# Questions at the interface of a nanobody and a Barstar family protein

The target is a Barstar family protein from Actinomycetota.

Target sequence: MSRPERVPGPLRAVLLAVGAAGCTPRVVSGPASKAEFLDAVAEAFAFPPWFGRNYDALADCLADLSWLPGGRFALVWVGWERLRAADPAAFDVLQEILAAAVTADRLAVYLVDDPPG

Starting binder, a nanobody numbered straight along its chain: QVQLQESGGGLVQAGGSLRLSCTVSGRTDNVILSGWFRQAAGKGREFVAAMDWSGGSTYHTDSVKGRFTISKDSAKNTMYLQMNSLKPEDTAVYYCAHLYSLSSRSYYYLSFNWGQGTQVTVSS

Here is the predicted structure of the unmutated complex.
Amino acid sequence: MSRPERVPGPLRAVLLAVGAAGCTPRVVSGPASKAEFLDAVAEAFAFPPWFGRNYDALADCLADLSWLPGGRFALVWVGWERLRAADPAAFDVLQEILAAAVTADRLAVYLVDDPPG
Amino acid sequence: QVQLQESGGGLVQAGGSLRLSCTVSGRTDNVILSGWFRQAAGKGREFVAAMDWSGGSTYHTDSVKGRFTISKDSAKNTMYLQMNSLKPEDTAVYYCAHLYSLSSRSYYYLSFNWGQGTQVTVSS
Repeated sequence: MSRPERVPGPLRAVLLAVGAAGCTPRVVSGPASKAEFLDAVAEAFAFPPWFGRNYDALADCLADLSWLPGGRFALVWVGWERLRAADPAAFDVLQEILAAAVTADRLAVYLVDDPPG
Repeated sequence: QVQLQESGGGLVQAGGSLRLSCTVSGRTDNVILSGWFRQAAGKGREFVAAMDWSGGSTYHTDSVKGRFTISKDSAKNTMYLQMNSLKPEDTAVYYCAHLYSLSSRSYYYLSFNWGQGTQVTVSS
């Protein structure tokens, strides 16, 4: 179904590209479960303390972002393979939620692929 | 609190050289990457060169490799871009930037801090 954009690493190259695009980066690094992902993104985007820690709450918060400064943010997910390996079903749902949250004015989402070995 | 100020821009003929400076006021112990970006008239901003603030790695966009060198003087809190073999296509406003962490324990919470820009014009 809908999937966020995949980009080649390393993370530093992605961060520089995010800067050139005028986006503020927010990094999610290596969560291995749905719960870890929800906590990591809540921290990275400073979700309000009443964040419900479920899929619907995630979608609602990413569509809002009114508590953050103006401008565009880029969610940069590095180490996403850990979640895919541990919980493929959660990974699929999260990808759909993240892809649906992308807007031209407010939010970009990138999954960082390890560089070729 | 942290402010970046560029200097060293100007008019130069093709084939010439310039050295840009970026002086930082404020703390730098939370800086991850430092670098230079440029924006030509009517175009988007693009990455030029960057370095890990702690030293080690440098990065250059392909069009400037071999011609531009990024460096720093930590004692002066100053970053440099040495630009050699300049071409008219290098004409742009050049911005220095720091990517820094807002928390010592959180690389999730990064931000860019930008200078005001310095004009570089390369005539043919």

Structures and binding outcomes alike are computed here by a prediction model; none of them was measured in a laboratory.

## CDR3 and CDR2 against Arg12, Pro25 and Arg26

Problem: Would Tyr109Arg, in the binder's CDR3, leave it binding the target any differently from the working design, which for now is the starting one?

Solution: Yes, more strongly, by prediction, and Tyr109Arg is carried forward. The old Tyr109 makes only light contact with the target's Arg26, Glu43, Ala44 and Ala46. Arg109 lies firmly against Arg26, Ala44 and Ala46, and its side chain hydrogen-bonds to the backbone of Glu43. Nearby, the binder's Leu110 gains a backbone-to-backbone hydrogen bond with Pro25. A likely reason is that arginine's long, polar side chain can combine contact with hydrogen bonding here.

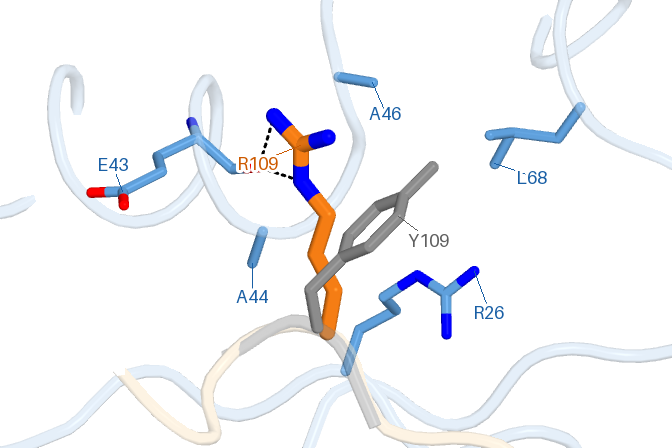
Close-up of Tyr109Arg, with the old side chain in gray, the new one in orange and the target's Arg26, Glu43, Ala44, Ala46 and Leu68 in blue. The close-ups each come from a single predicted structure, whose polar contacts are dashed; a bond that most other predictions lack is treated as absent in the text.

Problem: Is it true, as my colleague thinks, that the Tyr59Met + Tyr107Arg variant binds the target more poorly than the working design? I would value your opinion.

Solution: Yes, your colleague is right, as far as the model can tell: predicted binding is weaker, and the working design stays as it was. Tyr59, in CDR2, rests on the target's Arg12 and hydrogen-bonds to it. Met59 still covers Arg12 and also reaches Leu16, but the hydrogen bond is gone. Position 107, in CDR3, grazes Val27 with either residue. Methionine has no hydroxyl, which may account for the missing bond, though the two mutations were not separated.

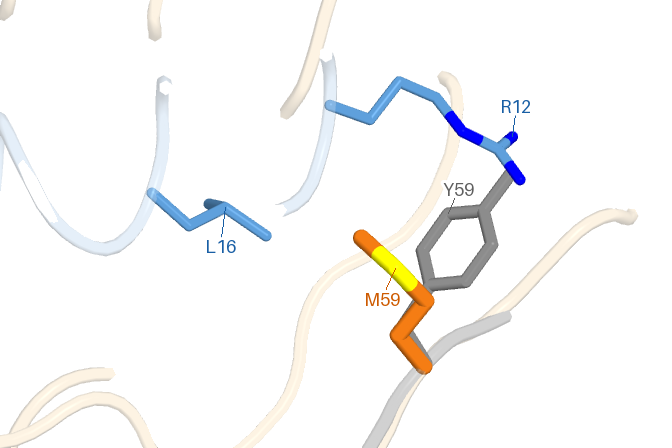
Close-up of Tyr59Met, with the target's Arg12 and Leu16.

Problem: Does Tyr59Phe + Leu110Pro hurt the binder's binding?

Solution: Yes, it is predicted to hurt binding, and by a large margin, so neither mutation is kept. Phe59 stays against Arg12 but loses tyrosine's hydrogen bond to it. In CDR3, Leu110 touches the target's Leu15 and Pro25, and its backbone hydrogen-bonds to both Pro25 and Arg26. Pro110 touches Pro25 and Val27 instead, and both backbone bonds disappear. The neighbouring Tyr108 also leaves Glu43, and Arg109 leaves Ala46. Proline has no backbone N–H, which may disturb this stretch, but the design cannot say how the blame divides.

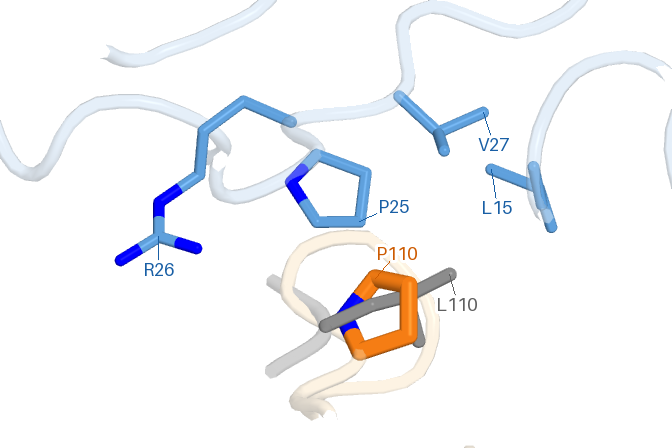
Close-up of Leu110Pro, with the target's Leu15, Pro25, Arg26 and Val27.

Problem: Is Arg109Thr + Leu110Val, a pair of neighbours in CDR3, an upgrade?

Solution: No, a downgrade, and a large one in the model's ranking; the working design is unchanged. Thr109 keeps Arg109's contact with the target's Arg26 but loses Ala44, Ala46 and the hydrogen bond to Glu43's backbone. Val110 keeps Pro25 and the backbone hydrogen bond to Arg26, yet loses Leu15 and the backbone pairing with Pro25. Tyr108 also comes away from Glu43 and Ala44. Both new side chains are smaller, which probably limits their reach, but their effects cannot be told apart.

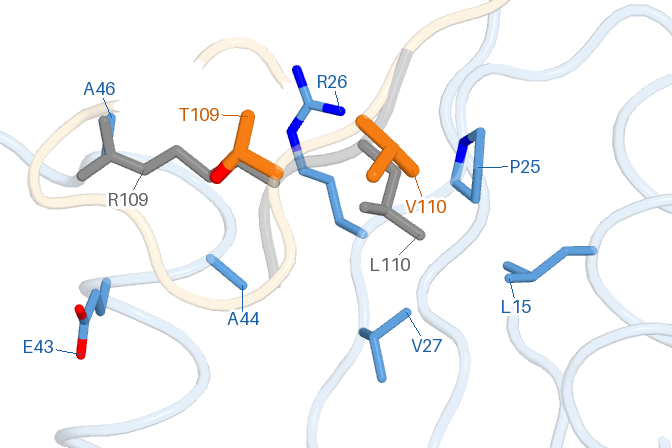
Close-up of Arg109Thr + Leu110Val, with the target's Leu15, Pro25, Arg26, Val27, Glu43, Ala44 and Ala46.

## CDR3 from Leu102 to Phe112

Problem: I hope you don't mind my asking, but does Phe112Glu, near the end of CDR3, reduce how well the binder holds onto the target?

Solution: Yes, the predicted hold is much reduced, and the mutation is dropped. Phe112 sits against the target's Gly19 and Pro25. The model does not place Glu112 with confidence, so its contacts cannot be compared. Still, the mutation stands alone, and a likely reason is that a negative charge is a poor replacement for an aromatic ring at a nonpolar contact.

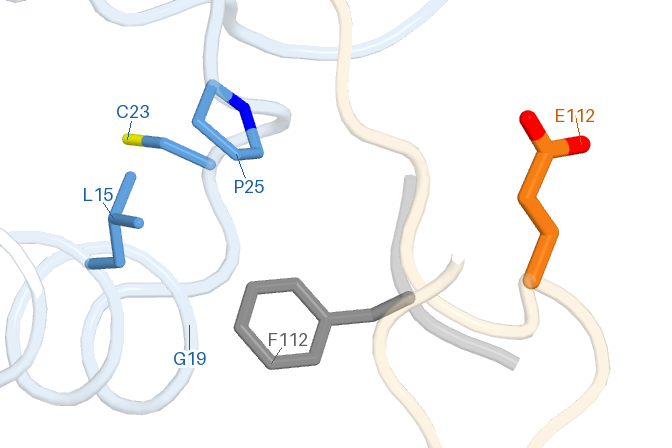
Close-up of Phe112Glu, laid onto the earlier design's pose, with the target's Leu15, Gly19, Cys23 and Pro25.

Problem: Would Tyr108His, in CDR3, leave the binder binding the target any differently from the working design?

Solution: Yes, more strongly, according to the prediction, and His108 joins Arg109 in the working design. Tyr108 has a backbone-to-backbone hydrogen bond with the target's Val27, and its side chain lies against Val27, Glu43 and Ala44. His108 keeps the backbone bond but, of those three neighbours, only Ala44. The contacts shrink while the predicted binding improves, so they do not explain this result.

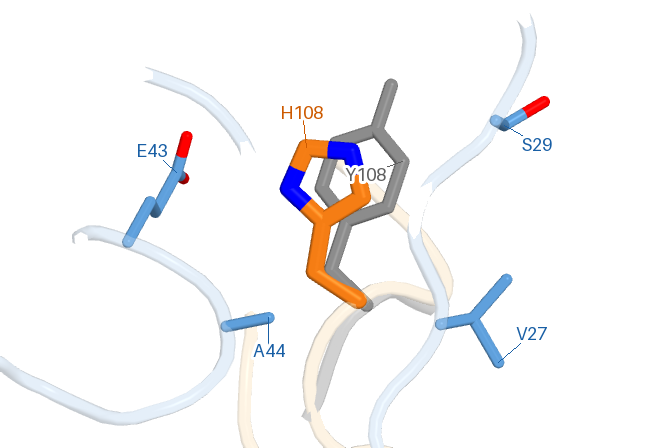
Close-up of Tyr108His, with the target's Val27, Ser29, Glu43 and Ala44.

Problem: Is my colleague right to think that the Leu102Lys + Tyr107Asn variant, with both changes in CDR3, binds the target more poorly than the working design? I would be glad of your view.

Solution: Yes, your colleague's view matches the prediction: binding comes out weaker, and the mutations are not kept. Leu102 makes slight contact with the target's Arg26, and so does Lys102. Tyr107 makes slight contact with Val27, and so does Asn107. Lysine does bring a positive charge near the positively charged Arg26, which might be unfavourable, but the contacts themselves show no difference and the pair is not separated.

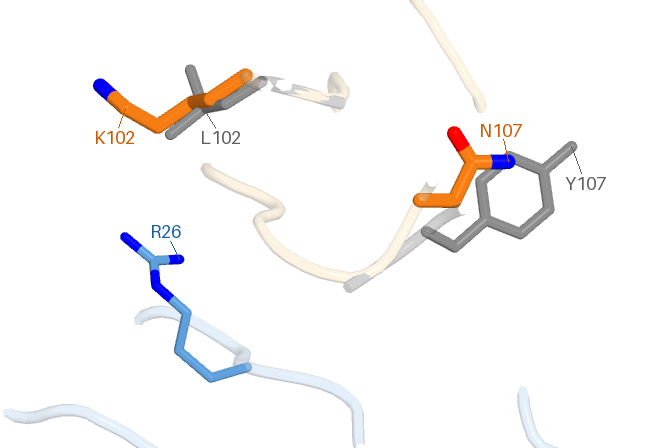
Close-up of Leu102Lys, from the design that also carries Tyr107Asn, with the target's Arg26.

Problem: Does Leu102Gln + Phe112Ile hurt the binder's binding?

Solution: Yes, the model expects it to hurt binding badly, and the working design stands. Leu102 only brushes the target's Arg26, whereas Phe112 sits squarely against Gly19 and Pro25. Neither replacement is placed with confidence, so there are no new contacts to read. Isoleucine is nonpolar like phenylalanine but lacks its ring, a possible reason for the loss, though Leu102Gln may contribute too.

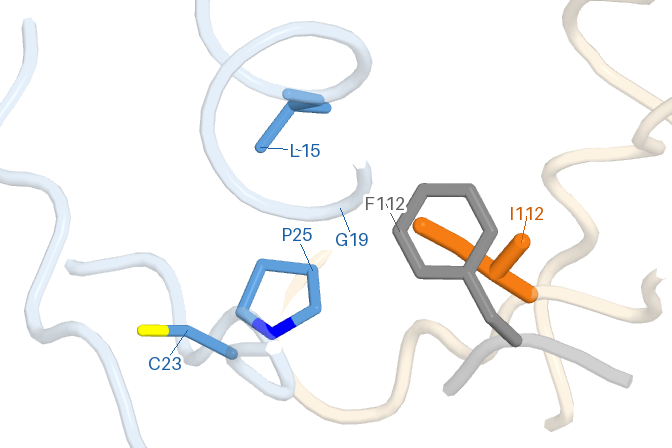
Close-up of Phe112Ile, with the target's Leu15, Gly19, Cys23 and Pro25.

Problem: Is Phe112Leu, made on its own, an upgrade?

Solution: No, a downgrade, and again a large one by prediction; Phe112 stays. The model is unsure where Leu112 goes, so what becomes of the contacts with the target's Gly19 and Pro25 is unknown. With a single mutation, though, the loss belongs to this position. Leucine is greasy but smaller and not aromatic, which suggests that being nonpolar is not enough here.

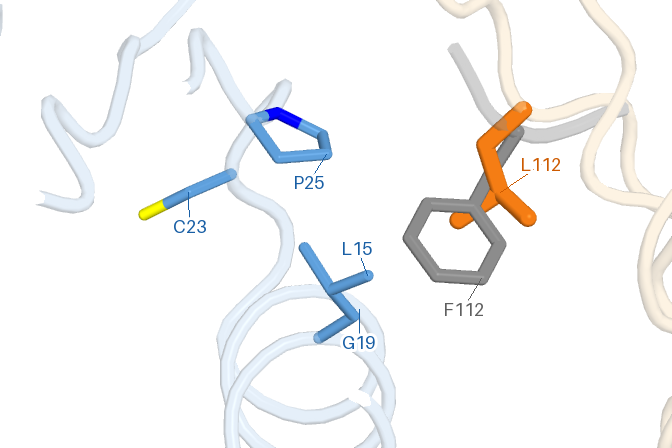
Close-up of Phe112Leu, laid onto the earlier design's pose, with the target's Leu15, Gly19, Cys23 and Pro25.

Problem: May I ask whether Ser111Pro + Phe112Asn, side by side in CDR3, reduces how well the binder holds onto the target?

Solution: Yes, the hold is predicted to be far weaker, and neither mutation is carried forward. Ser111 has only a passing contact with the target's Thr24, while Phe112 covers Gly19 and Pro25. Neither new residue is confidently placed. Asparagine swaps an aromatic side chain for a small polar one, which probably suits this nonpolar contact poorly, but proline's share is unknown.

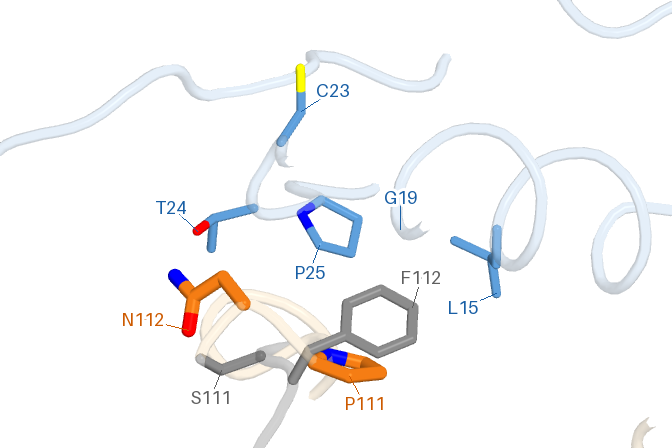
Close-up of Ser111Pro + Phe112Asn, laid onto the earlier design's pose, with the target's Leu15, Gly19, Cys23, Thr24 and Pro25.

## Arg109, Leu110 and their neighbours, with Tyr59 in CDR2

Problem: Would Arg109Ile leave the binder binding the target any differently from the working design?

Solution: Yes, more weakly, the model predicts, so Arg109 remains. Ile109 keeps contact with the target's Arg26 but gives up Ala44, Ala46 and the side-chain hydrogen bond to Glu43's backbone. Leu110 also loses its backbone pairing with Pro25. Isoleucine is shorter and cannot hydrogen-bond through its side chain, which fits the loss.

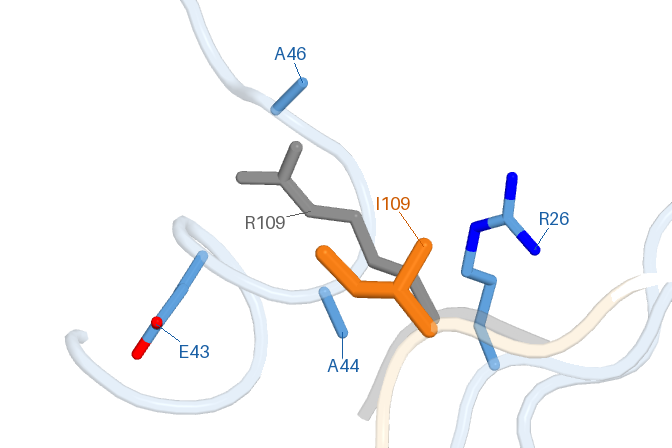
Close-up of Arg109Ile, with the target's Arg26, Glu43, Ala44 and Ala46.

Problem: A colleague thinks that the Leu110Tyr variant binds the target more poorly than the working design. Is that so, in your opinion?

Solution: Yes, your colleague is right if the prediction is, and the drop is large; Leu110 is retained. Tyr110 preserves the backbone hydrogen bonds to the target's Pro25 and Arg26 and the contact with Pro25, and it adds Val27. It loses Leu15. Elsewhere, His108 gains a side-chain hydrogen bond to Val27's backbone, while Tyr59 loses its bond to Arg12. Tyrosine is probably too bulky to replace leucine beside Leu15, although the contacts alone hardly account for so large a drop.

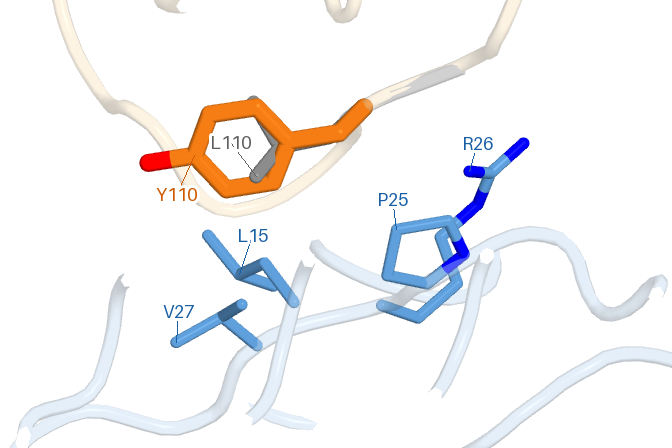
Close-up of Leu110Tyr, with the target's Leu15, Pro25, Arg26 and Val27.

Problem: Does Tyr107Pro + Phe112Leu hurt the binder's binding?

Solution: Yes, it is predicted to do so severely, and the working design is untouched. Tyr107 only skims the target's Val27; Phe112 is the one with substantial contacts, to Gly19 and Pro25. Neither new residue has a reliable position. Phe112Leu alone already brings a large predicted loss, so it could account for this one, leaving the effect of Tyr107Pro unknown.

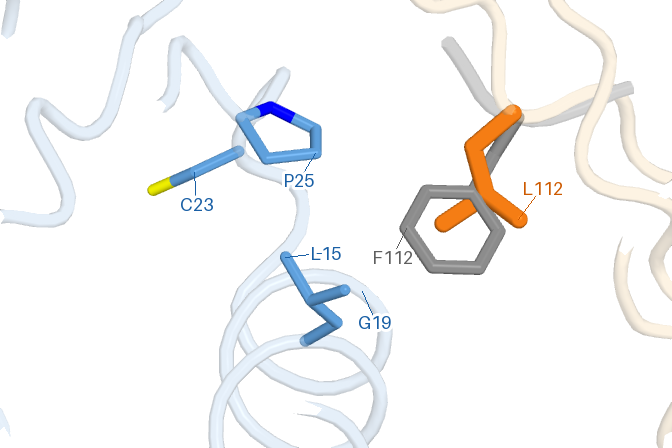
Close-up of Phe112Leu, from the design that also carries Tyr107Pro, laid onto the earlier design's pose, with the target's Leu15, Gly19, Cys23 and Pro25.

Problem: Is Arg109Trp an upgrade?

Solution: No, a downgrade, and the predicted loss is large, so arginine stays. Trp109 keeps a side-chain hydrogen bond to the backbone of the target's Glu43 and the contact with Ala46, but leaves Arg26 and Ala44. Its neighbours shift too: Tyr107 settles against Val27, His108 loses its backbone bond to Val27 and its contact with Ala44, and Leu110 loses its backbone pairing with Pro25. Tryptophan's bulk may be what disturbs this stretch.

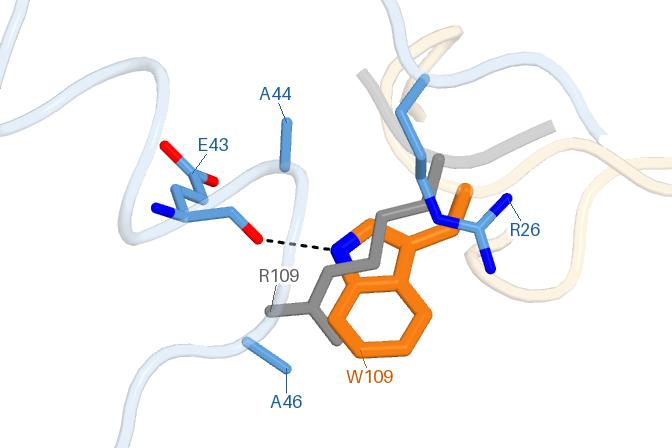
Close-up of Arg109Trp, with the target's Arg26, Glu43, Ala44 and Ala46.

Problem: Forgive the question, but does Tyr59Ser, in CDR2, reduce how well the binder holds onto the target?

Solution: Yes, the hold is predicted to weaken, and Tyr59 is kept. Ser59 still hydrogen-bonds to the target's Arg12 but no longer covers it. Arg109 gains a salt bridge with Glu43, which evidently does not make up the difference in the model. Serine has a hydroxyl but little bulk, so tyrosine's broad ring probably matters as well as its hydrogen bond.

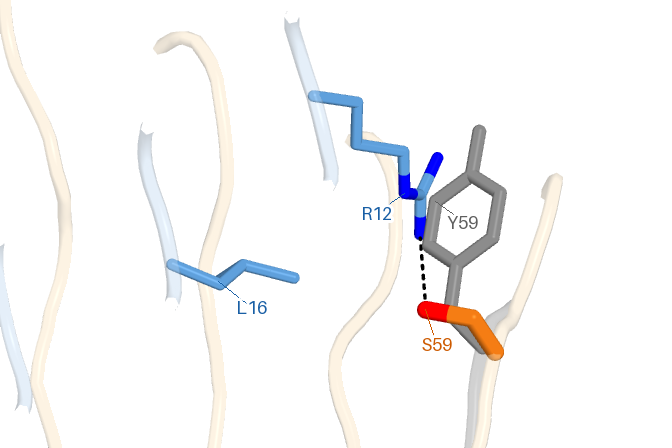
Close-up of Tyr59Ser, with the target's Arg12 and Leu16.

Problem: Would His108Gln + Ser111Asn, both in CDR3, leave the binder binding the target any differently from the working design?

Solution: Yes, more strongly, by prediction, and both mutations are adopted. Gln108 keeps the backbone bond to the target's Val27, and its side chain adds hydrogen bonds to the backbones of Val27 and Ala40. It also rests on Val27 and Glu43 as well as Ala44. Asn111 hydrogen-bonds to Arg26, where Ser111 had only a slight contact with Thr24. Arg109 gains a salt bridge with Glu43. Two polar side chains that can hydrogen-bond plausibly suit this edge, but the gain cannot be assigned to either one.

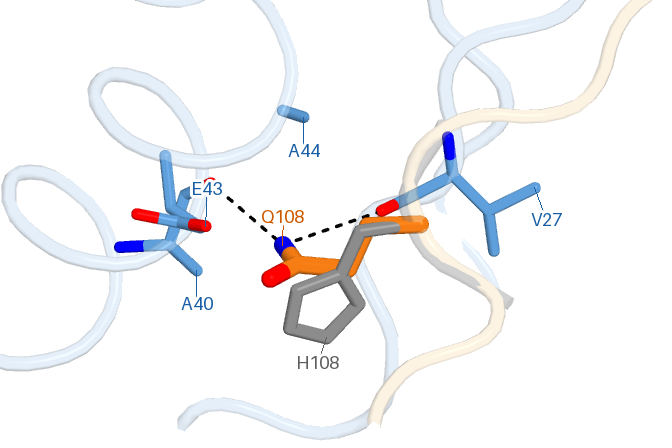
Close-up of His108Gln, with the target's Val27, Ala40, Glu43 and Ala44.

## The whole interface

This last design is the best overall. It differs from the starting binder by Tyr108Gln, Tyr109Arg and Ser111Asn, and its predicted binding is far stronger.

Final binder sequence: QVQLQESGGGLVQAGGSLRLSCTVSGRTDNVILSGWFRQAAGKGREFVAAMDWSGGSTYHTDSVKGRFTISKDSAKNTMYLQMNSLKPEDTAVYYCAHLYSLSSRSYQRLNFNWGQGTQVTVSS

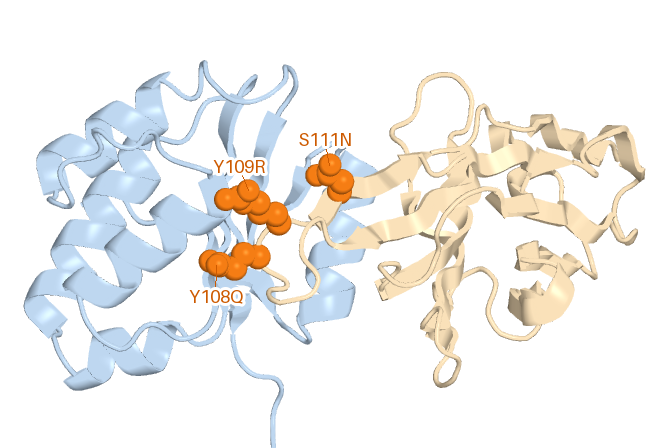
The whole final complex, with the target in pale blue, the binder in pale orange and the side chains that differ from the start as orange spheres.

## What this target wants from a binder

The predictions favor a nonpolar core with a polar edge. At 112, keep phenylalanine against the target's Gly19 and Pro25: leucine and glutamate each fail badly alone, and isoleucine and asparagine do so in pairs. At 110, keep leucine, which reaches Leu15; tyrosine alone is much worse, and valine and proline fare badly in company.

At 109, arginine does best, touching Arg26, Ala44 and Ala46 and bonding to Glu43. Tyrosine, isoleucine and tryptophan all rank below it, as does the pair containing threonine. At 108, histidine beats tyrosine, and glutamine does better still when it arrives with Asn111, so credit for that step remains shared.

At 59, tyrosine both covers Arg12 and hydrogen-bonds to it. Serine keeps only the bond and is weaker; methionine and phenylalanine keep only the coverage, in pairs that also lose. Changes at 102 and 107 bring no predicted gain, but they were only tried in pairs.

Leu33, Phe37, Phe47, Ala50, Leu99 and Trp114 complete the mostly nonpolar contact with the target's Arg12, Leu15, Leu16, Gly19 and Ala20. None was varied, so keeping them is a cautious default rather than a tested lesson.